User: The target is a flavin reductase like domain-containing protein from Mycoplasmatota.

Target sequence: MTLHAFNAGCNIIGVRKNETNYGMCCAWAQMLDYDRIGMLLGAQSKTGSILAPGDIVGVSALAAGQKAIADRLGDGHSGKIDKFSTVLHTIESTAILVDGARVKMICEVVDVMRLPAIEADRFVVMKVRRFEQDEKRDFLSAYYD

Starting minibinder: MSFERFSAEEIREKLEELEEAVKEAEKRSKDKKHPREALRLVKIARKVLESGYVIVAQALLDMAIEFYEEAKKEVEREERR

Co-folded model of the target and the binder:
């Protein structure tokens, strides 16, 4: 089975650190290799700032019909509200996965980069350690239902 | 599927070609969200490429292509009406 992680959709990165759930919605995600992904995380969320190489995180590419989850994870004050409290999810080790997502990945953070010209953001490079994908469901579109 | 790495020059050329295609799709589309997102990614990809981050620039190009393909699908649906 070949991973097809993303397609212009809404992607949830989620991690549990120090008994706090962190997560955000990210539309800017892409596969870099067969088992490598990159996500550009905006500075408006603490999620990018608390990630470090070696962290185990969950990445879920949402399915069509999961727009409310994208809205929930794109809203709220970072780090002070458990955004997952109203979202069906599974925690495996420190990785938070969204139940019912089109693709669910357990990833290891390899690098957290600050790039010239977009230095406020974090480009997070990850190795995909395990994945599940439901090829029968469509990806949620980042800007349409 | 392979993950072919393009040179900086190839990425630059692909960004130029994509930008022209996205602008045409934007003119033809009623909903401009996808083509505008693709254009934003093209601009960022150029800046990242100019700074020497070739692999990241290619990833941004690939993201932009995905948004462009969504814009194309929308134009085709609207034109069949």
């Amino acid at each position: 089975m070949t991973l097809h992680a993303f397609n212009a959709g809404c992607n949830i990165i989620g991690v549990r650190k120090n008994e706090t759930n962190y997560g955000m919605c990210c539309a800017w995600a892409q596969m870099l290799d067969y088992d490598r992904i990159g996500m550009l995380l905006g500075a408006q969320s603490k999620t990018g700032s608390i990630l470090a190489p070696g962290d185990i995180v969950g990445v879920s590419a949402l399915a069509a019909g999961q727009k409310a989850i994208a809205d929930r994870l794109g809203d709220g004050h970072s780090g002070k509200i458990d955004k997952f409290s109203t979202v069906l999810h599974t925690i495996e080790s420190t990785a938070i996965l969204v139940d019912g997502a089109r693709v669910k990945m357990i990833c290891e953070v390899v690098d957290v980069m600050r790039l010239p010209a977009i230095e406020a953001d974090r480009f997070v490079v990850m190795k995909v350690r395990r994945f599940e994908q439901d090829e029968k469901r469509d990806f949620l579109s980042a800007y349409y239902d | 599927m392979s993950f072919e790495r393009f040179s900086a020059e190839e990425i630059r050329e692909k960004l130029e070609e994509l930008e022209e295609a996205v602008k045409e799709a934007e003119k033809r589309s009623k909903d401009k969200k996808h083509p505008r997102e693709a254009l934003r990614l093209v601009k960022i990809a150029r800046k990242v490429l100019e700074s020497g981050y070739v692999i990241v620039a290619q990833a941004l190009l690939d993201m932009a292509i995905e948004f462009y393909e969504e814009a194309k699908k929308e134009v085709e649906r609207e034109e069949r009406r």

Reply: All structures here are modelled, so every effect on binding is a prediction rather than a measurement.

User: The first step is E37V+M63V. Binder E37 hydrogen-bonds to target W28 and Y143, and M63 lies against target W28, A29 and Q30. Does the pair improve binding?

Reply: No, predicted binding falls sharply, and no reliable complex emerges. Valine cannot make the glutamate's hydrogen bonds and lacks methionine's reach, so either substitution could be responsible. The starting design remains the reference.

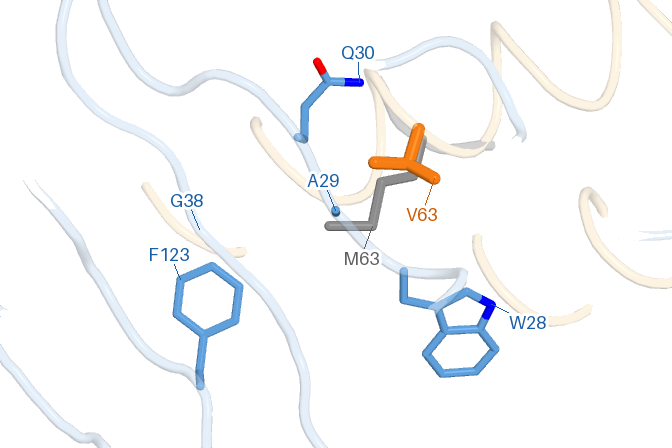
M63V overlaid on the reference pose near target W28, A29 and Q30, with the old side chain gray, the new one orange and target residues blue. These views use one predicted model apiece and draw its polar contacts as dashes; the description keeps to bonds found in a majority of the models.

User: Binder H34 hydrogen-bonds to target S141 and Y144 and touches Y143, while D62 touches target Q30. Does H34Y+D62H improve on the reference?

Reply: No, predicted binding is on a par, so neither is kept. Binder Y34 retains S141 and Y143, and H62 still meets Q30, but positions 34 and 74 both lose target Y144. The substitutions may each be neutral, or may offset one another.

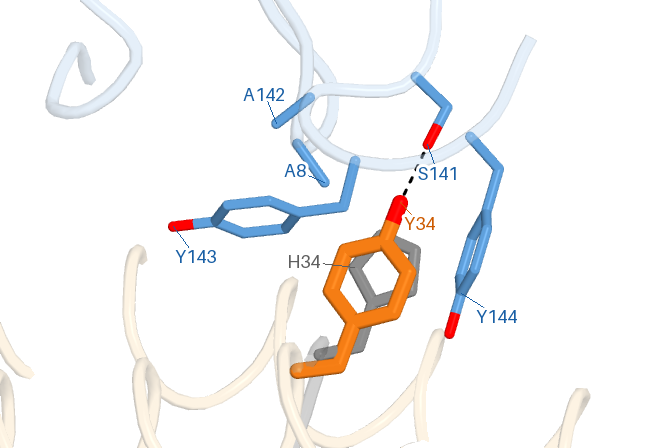
H34Y beside target S141, Y143 and Y144.

User: Binder S51, in helix 2, rests on target P116. Evaluate the effect of S51A on affinity.

Reply: There is no discernible effect on predicted affinity, and the reference stands. Alanine makes the same contact, suggesting that the serine hydroxyl adds little against the proline ring.

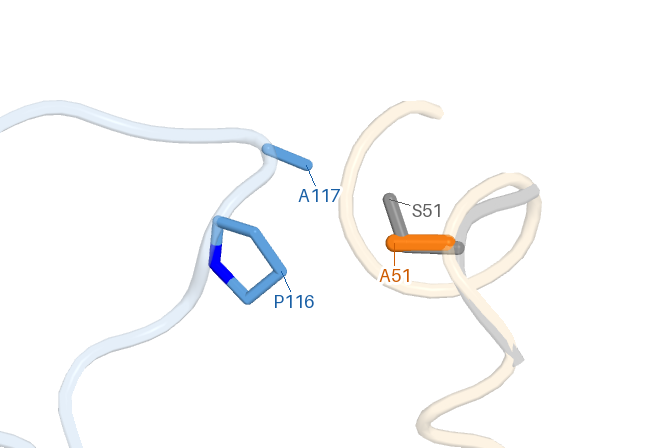
S51A next to target P116 and A117.

User: Binder A59, in helix 3, sits against target Q30. Does A59R lose or gain affinity?

Reply: It loses a great deal of predicted affinity and is dropped. The model cannot place the binder with confidence. Probably the helix lies too close to the target's strand here to accommodate a long, charged side chain.

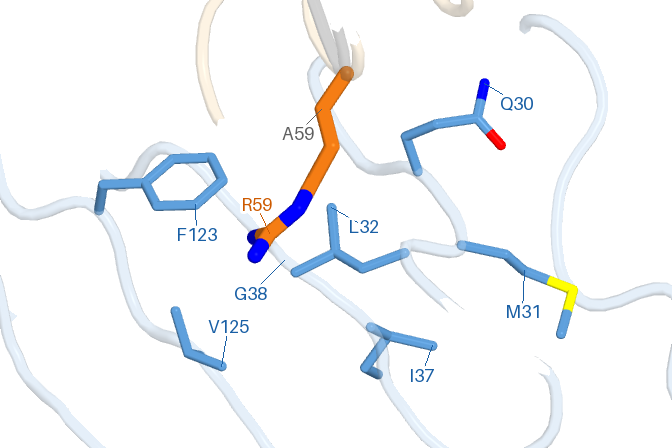
A59R superimposed on the reference pose, among target Q30, L32, G38 and F123.

User: Binder F3 covers target M31 through Y34. E66 touches target N7 and hydrogen-bonds to Q30 and the A8 backbone. Does F3Y+E66I make a better binder?

Reply: No, the prediction is for a much worse one, so it is set aside. Binder Y3 keeps most contacts but loses L32, and I66 only grazes Q30. Hydrogen bonds from binder H34 to S141 and E37 to Y143 also disappear. Removing the polar anchor at 66 is a plausible cause, though F3Y may contribute.

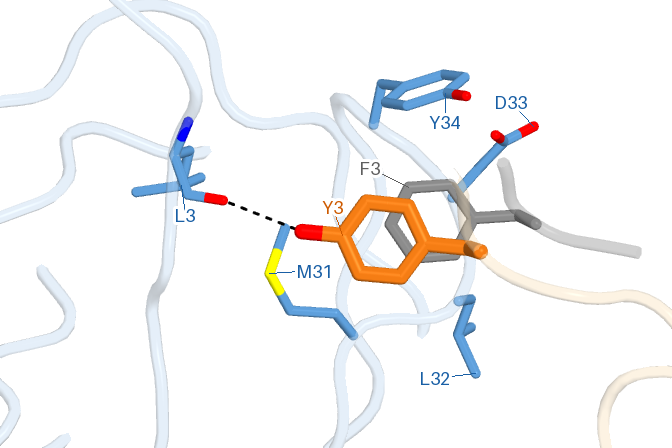
F3Y alongside target M31, L32, D33 and Y34.

User: Binder R5 hydrogen-bonds to the target's L32 backbone, and V56 nestles against target M113 and F123. Does R5H+V56T bind better?

Reply: No, binding is expected to be far weaker, with no dependable binding arrangement, and both are discarded. Histidine may be too short to reach that backbone, and threonine puts a hydroxyl into a hydrophobic patch. Their effects cannot be separated.

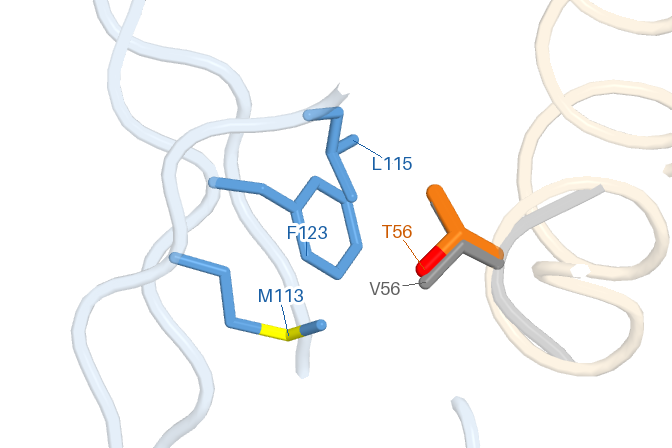
V56T placed on the reference pose by target M113, L115 and F123.

User: Binder K33 leans on target Y143, and E37 hydrogen-bonds to target W28 and Y143. Does K33Y+E37D improve binding?

Reply: Yes, predicted binding improves, and this becomes the reference. Binder Y33 touches both Y143 and Y144, and D37 keeps both hydrogen bonds, although binder E74 loses Y144. Added aromatic packing may help, as may a shorter, less flexible acid, but neither can be credited alone.

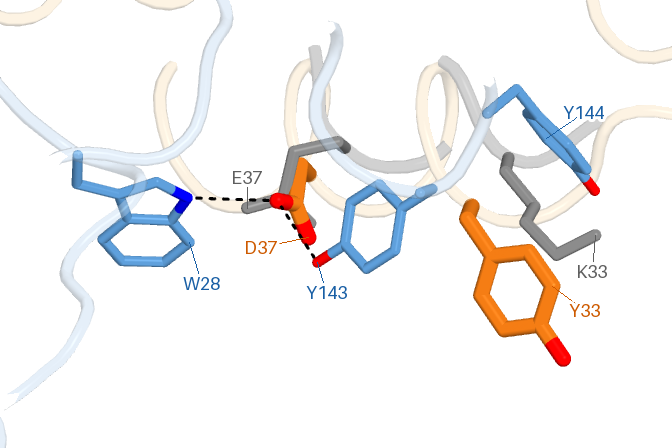
E37D and K33Y with target W28, Y143 and Y144.

User: In the new reference, binder M1 touches target H4, and K47 touches target A117. What does M1Q+K47Y do to affinity?

Reply: Predicted affinity decreases, so neither is carried forward. Binder Q1 makes a backbone hydrogen bond to target Y34, and Y47 covers P116 and A117. Meanwhile, target Y143 trades binder Y33 and H34 for E70 and A71. With both gains and losses, the contacts do not clearly explain the decline.

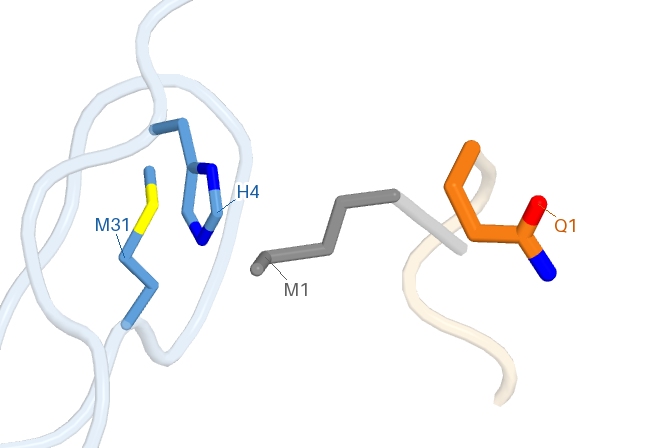
M1Q near target H4 and M31.

User: Binder L41 presses against target W28, while E70 only brushes target N7, A8 and S141. Does L41Q+E70D gain or lose affinity?

Reply: It loses heavily in the prediction, leaving the docking uncertain and the reference unchanged. A polar amide probably suits the tryptophan ring less well than leucine does, though shortening E70 could also matter.

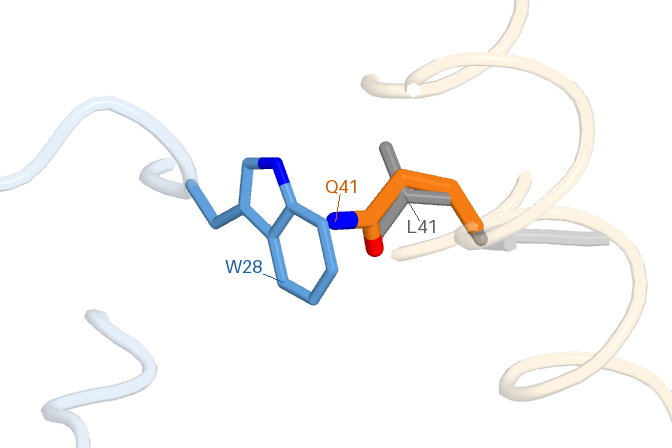
L41Q mapped onto the reference pose beside target W28.

User: Binder I44 contacts target W28 and I118, and F67 contacts target W28, A142 and Y143. Does I44V+F67W make a better binder?

Reply: No, it is modelled as much worse and is not kept. Binder W67 adds target A27, but V44 no longer reaches W28, and binder D37 loses its hydrogen bond to that residue. Shrinking one neighbor of W28 while enlarging another likely upsets the fit around it.

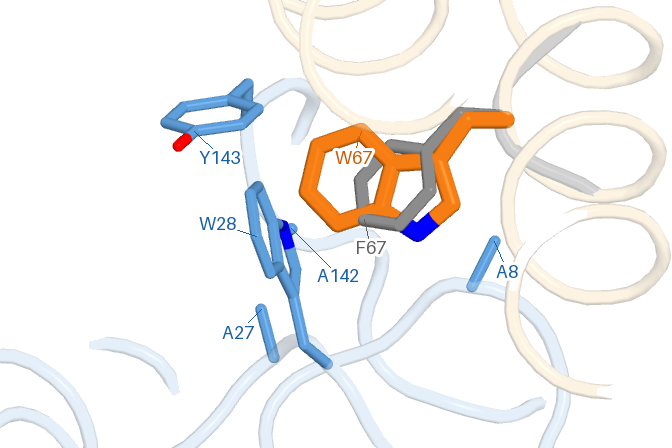
F67W among target A27, W28, A142 and Y143.

User: Binder E74, in helix 3, has no consistent target contact in the reference. Does E74K raise binding?

Reply: No, predicted binding stays about the same, and E74 remains. The lysine just skims target Y143, while nearby contacts rearrange, with helix 3 gaining some and helix 2 losing some. The charge at this peripheral position seems to matter little.

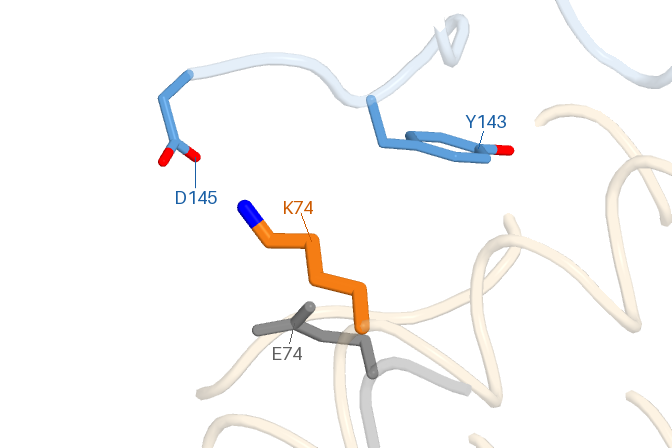
E74K near target Y143 and D145.

User: Binder H34 now lies against target Y143 and Y144. Does H34Y alone improve on the reference?

Reply: Yes, computed binding improves, making this the new reference. Binder Y34 hydrogen-bonds to the backbones of target A8 and A142 and fits against both residues and Y143, although binder D37 loses its bond to Y143. The longer side chain appears to bridge two target loops. H34Y brought no gain alongside D62H, so either that partner masked the benefit or it depends on K33Y+E37D.

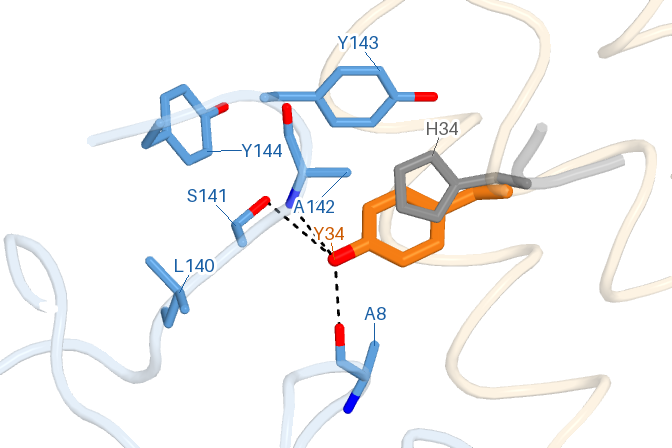
H34Y with target A8, A142 and Y143.

User: Binder Y33 now rests on target A142. Evaluate the effect of Y33R.

Reply: Predicted affinity is essentially unchanged, so Y33 stays. Arginine touches target Y143 and hydrogen-bonds to its backbone, and binder D37 regains its bond to Y143, but binder M1 and Y53 each lose a contact. Position 33 apparently does not require an aromatic ring in this setting.

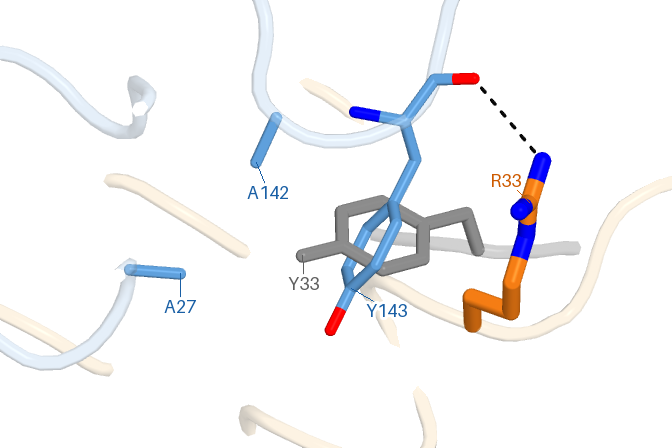
Y33R beside target A142 and Y143.

User: Binder V48 grazes target L115, P116 and I118, and F67 sits against target A8, A27 and W28. Does V48H+F67T lose or gain affinity?

Reply: It loses much of its predicted affinity and is dropped, with no trustworthy placement on the target. Threonine would leave much of the phenyl ring's space empty, while histidine brings polar bulk toward a hydrophobic loop. Either could account for the loss.

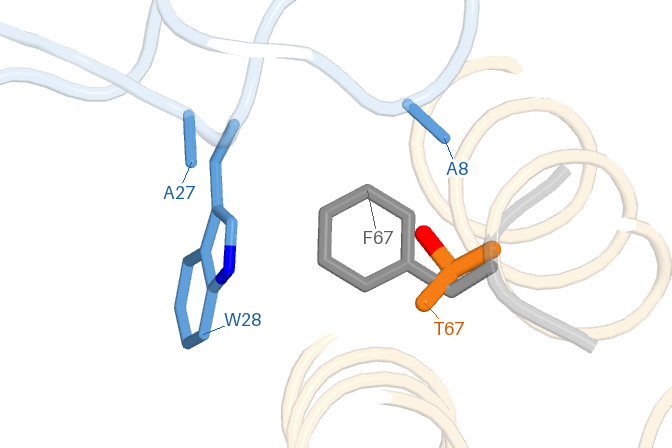
F67T overlaid on the reference pose near target A8, A27 and W28.

User: Binder R40 lies along target W28, and V75 makes no lasting target contact. Does R40K+V75T make a better binder?

Reply: No, it is predicted to be no different, and the reference holds. Binder K40 still meets W28, and T75 stays out of the interface. Either long, basic side chain seems able to flank the tryptophan.

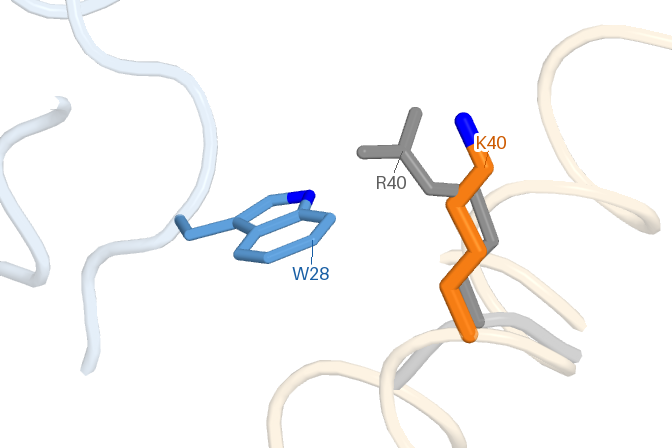
R40K against target W28.

User: With binder Y33 on target A142 and R40 on target W28, does Y33R+R40K bind better?

Reply: No, expected binding is about level, so neither is adopted. Binder R33 again hydrogen-bonds to the Y143 backbone, and K40 keeps W28. Contacts gained by binder D37 and E74 may balance those lost by M1, D31 and Y53.

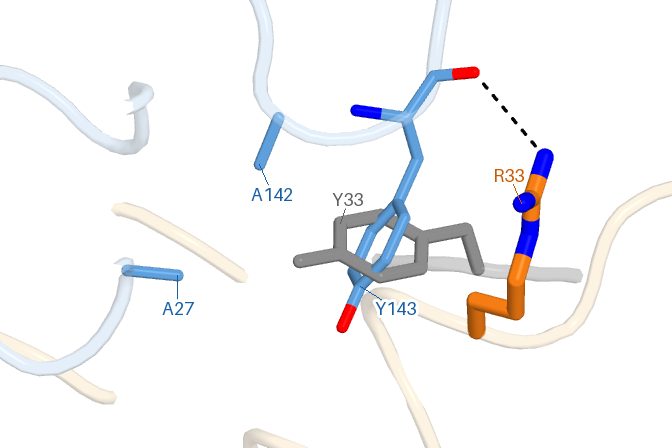
Y33R near target A27, A142 and Y143.

User: Which design is best overall, and what does this target want from a binder?

Reply: The best carries K33Y+H34Y+E37D. It has a confidently modelled interface and is predicted to bind far better than the start.

Final sequence: MSFERFSAEEIREKLEELEEAVKEAEKRSKDKYYPRDALRLVKIARKVLESGYVIVAQALLDMAIEFYEEAKKEVEREERR

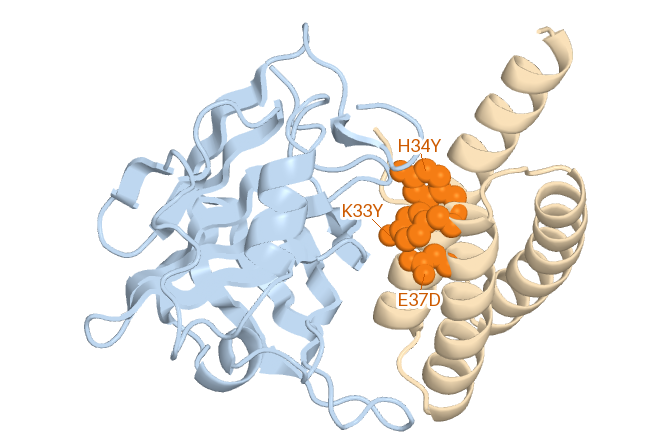
The final complex, with the target pale blue, the binder pale orange and side chains that differ from the start as orange spheres.

The predictions favor a close fit around target W28, with hydrophobic binder L41, I44, M63 and F67, an acid at 37 to accept a hydrogen bond, and arginine or lysine at 40. They favor tyrosine at binder 34, linking the backbones of target A8 and A142, with tyrosine or arginine beside it at 33.

Around that center, the favored design keeps a small residue at binder 59, E66 bonded to target A8 and Q30, hydrophobic V56 against target M113 and F123, and F3 and R5 along the target's L32 strand. Binder positions 51, 74 and 75 tolerate the substitutions tried.

The predictions argue against a long, charged residue at 59, and against shrinking the side chains around W28 or making the hydrophobic contacts polar. Of these warnings, only the one at 59 rests on a single substitution; the others are inferred from pairs.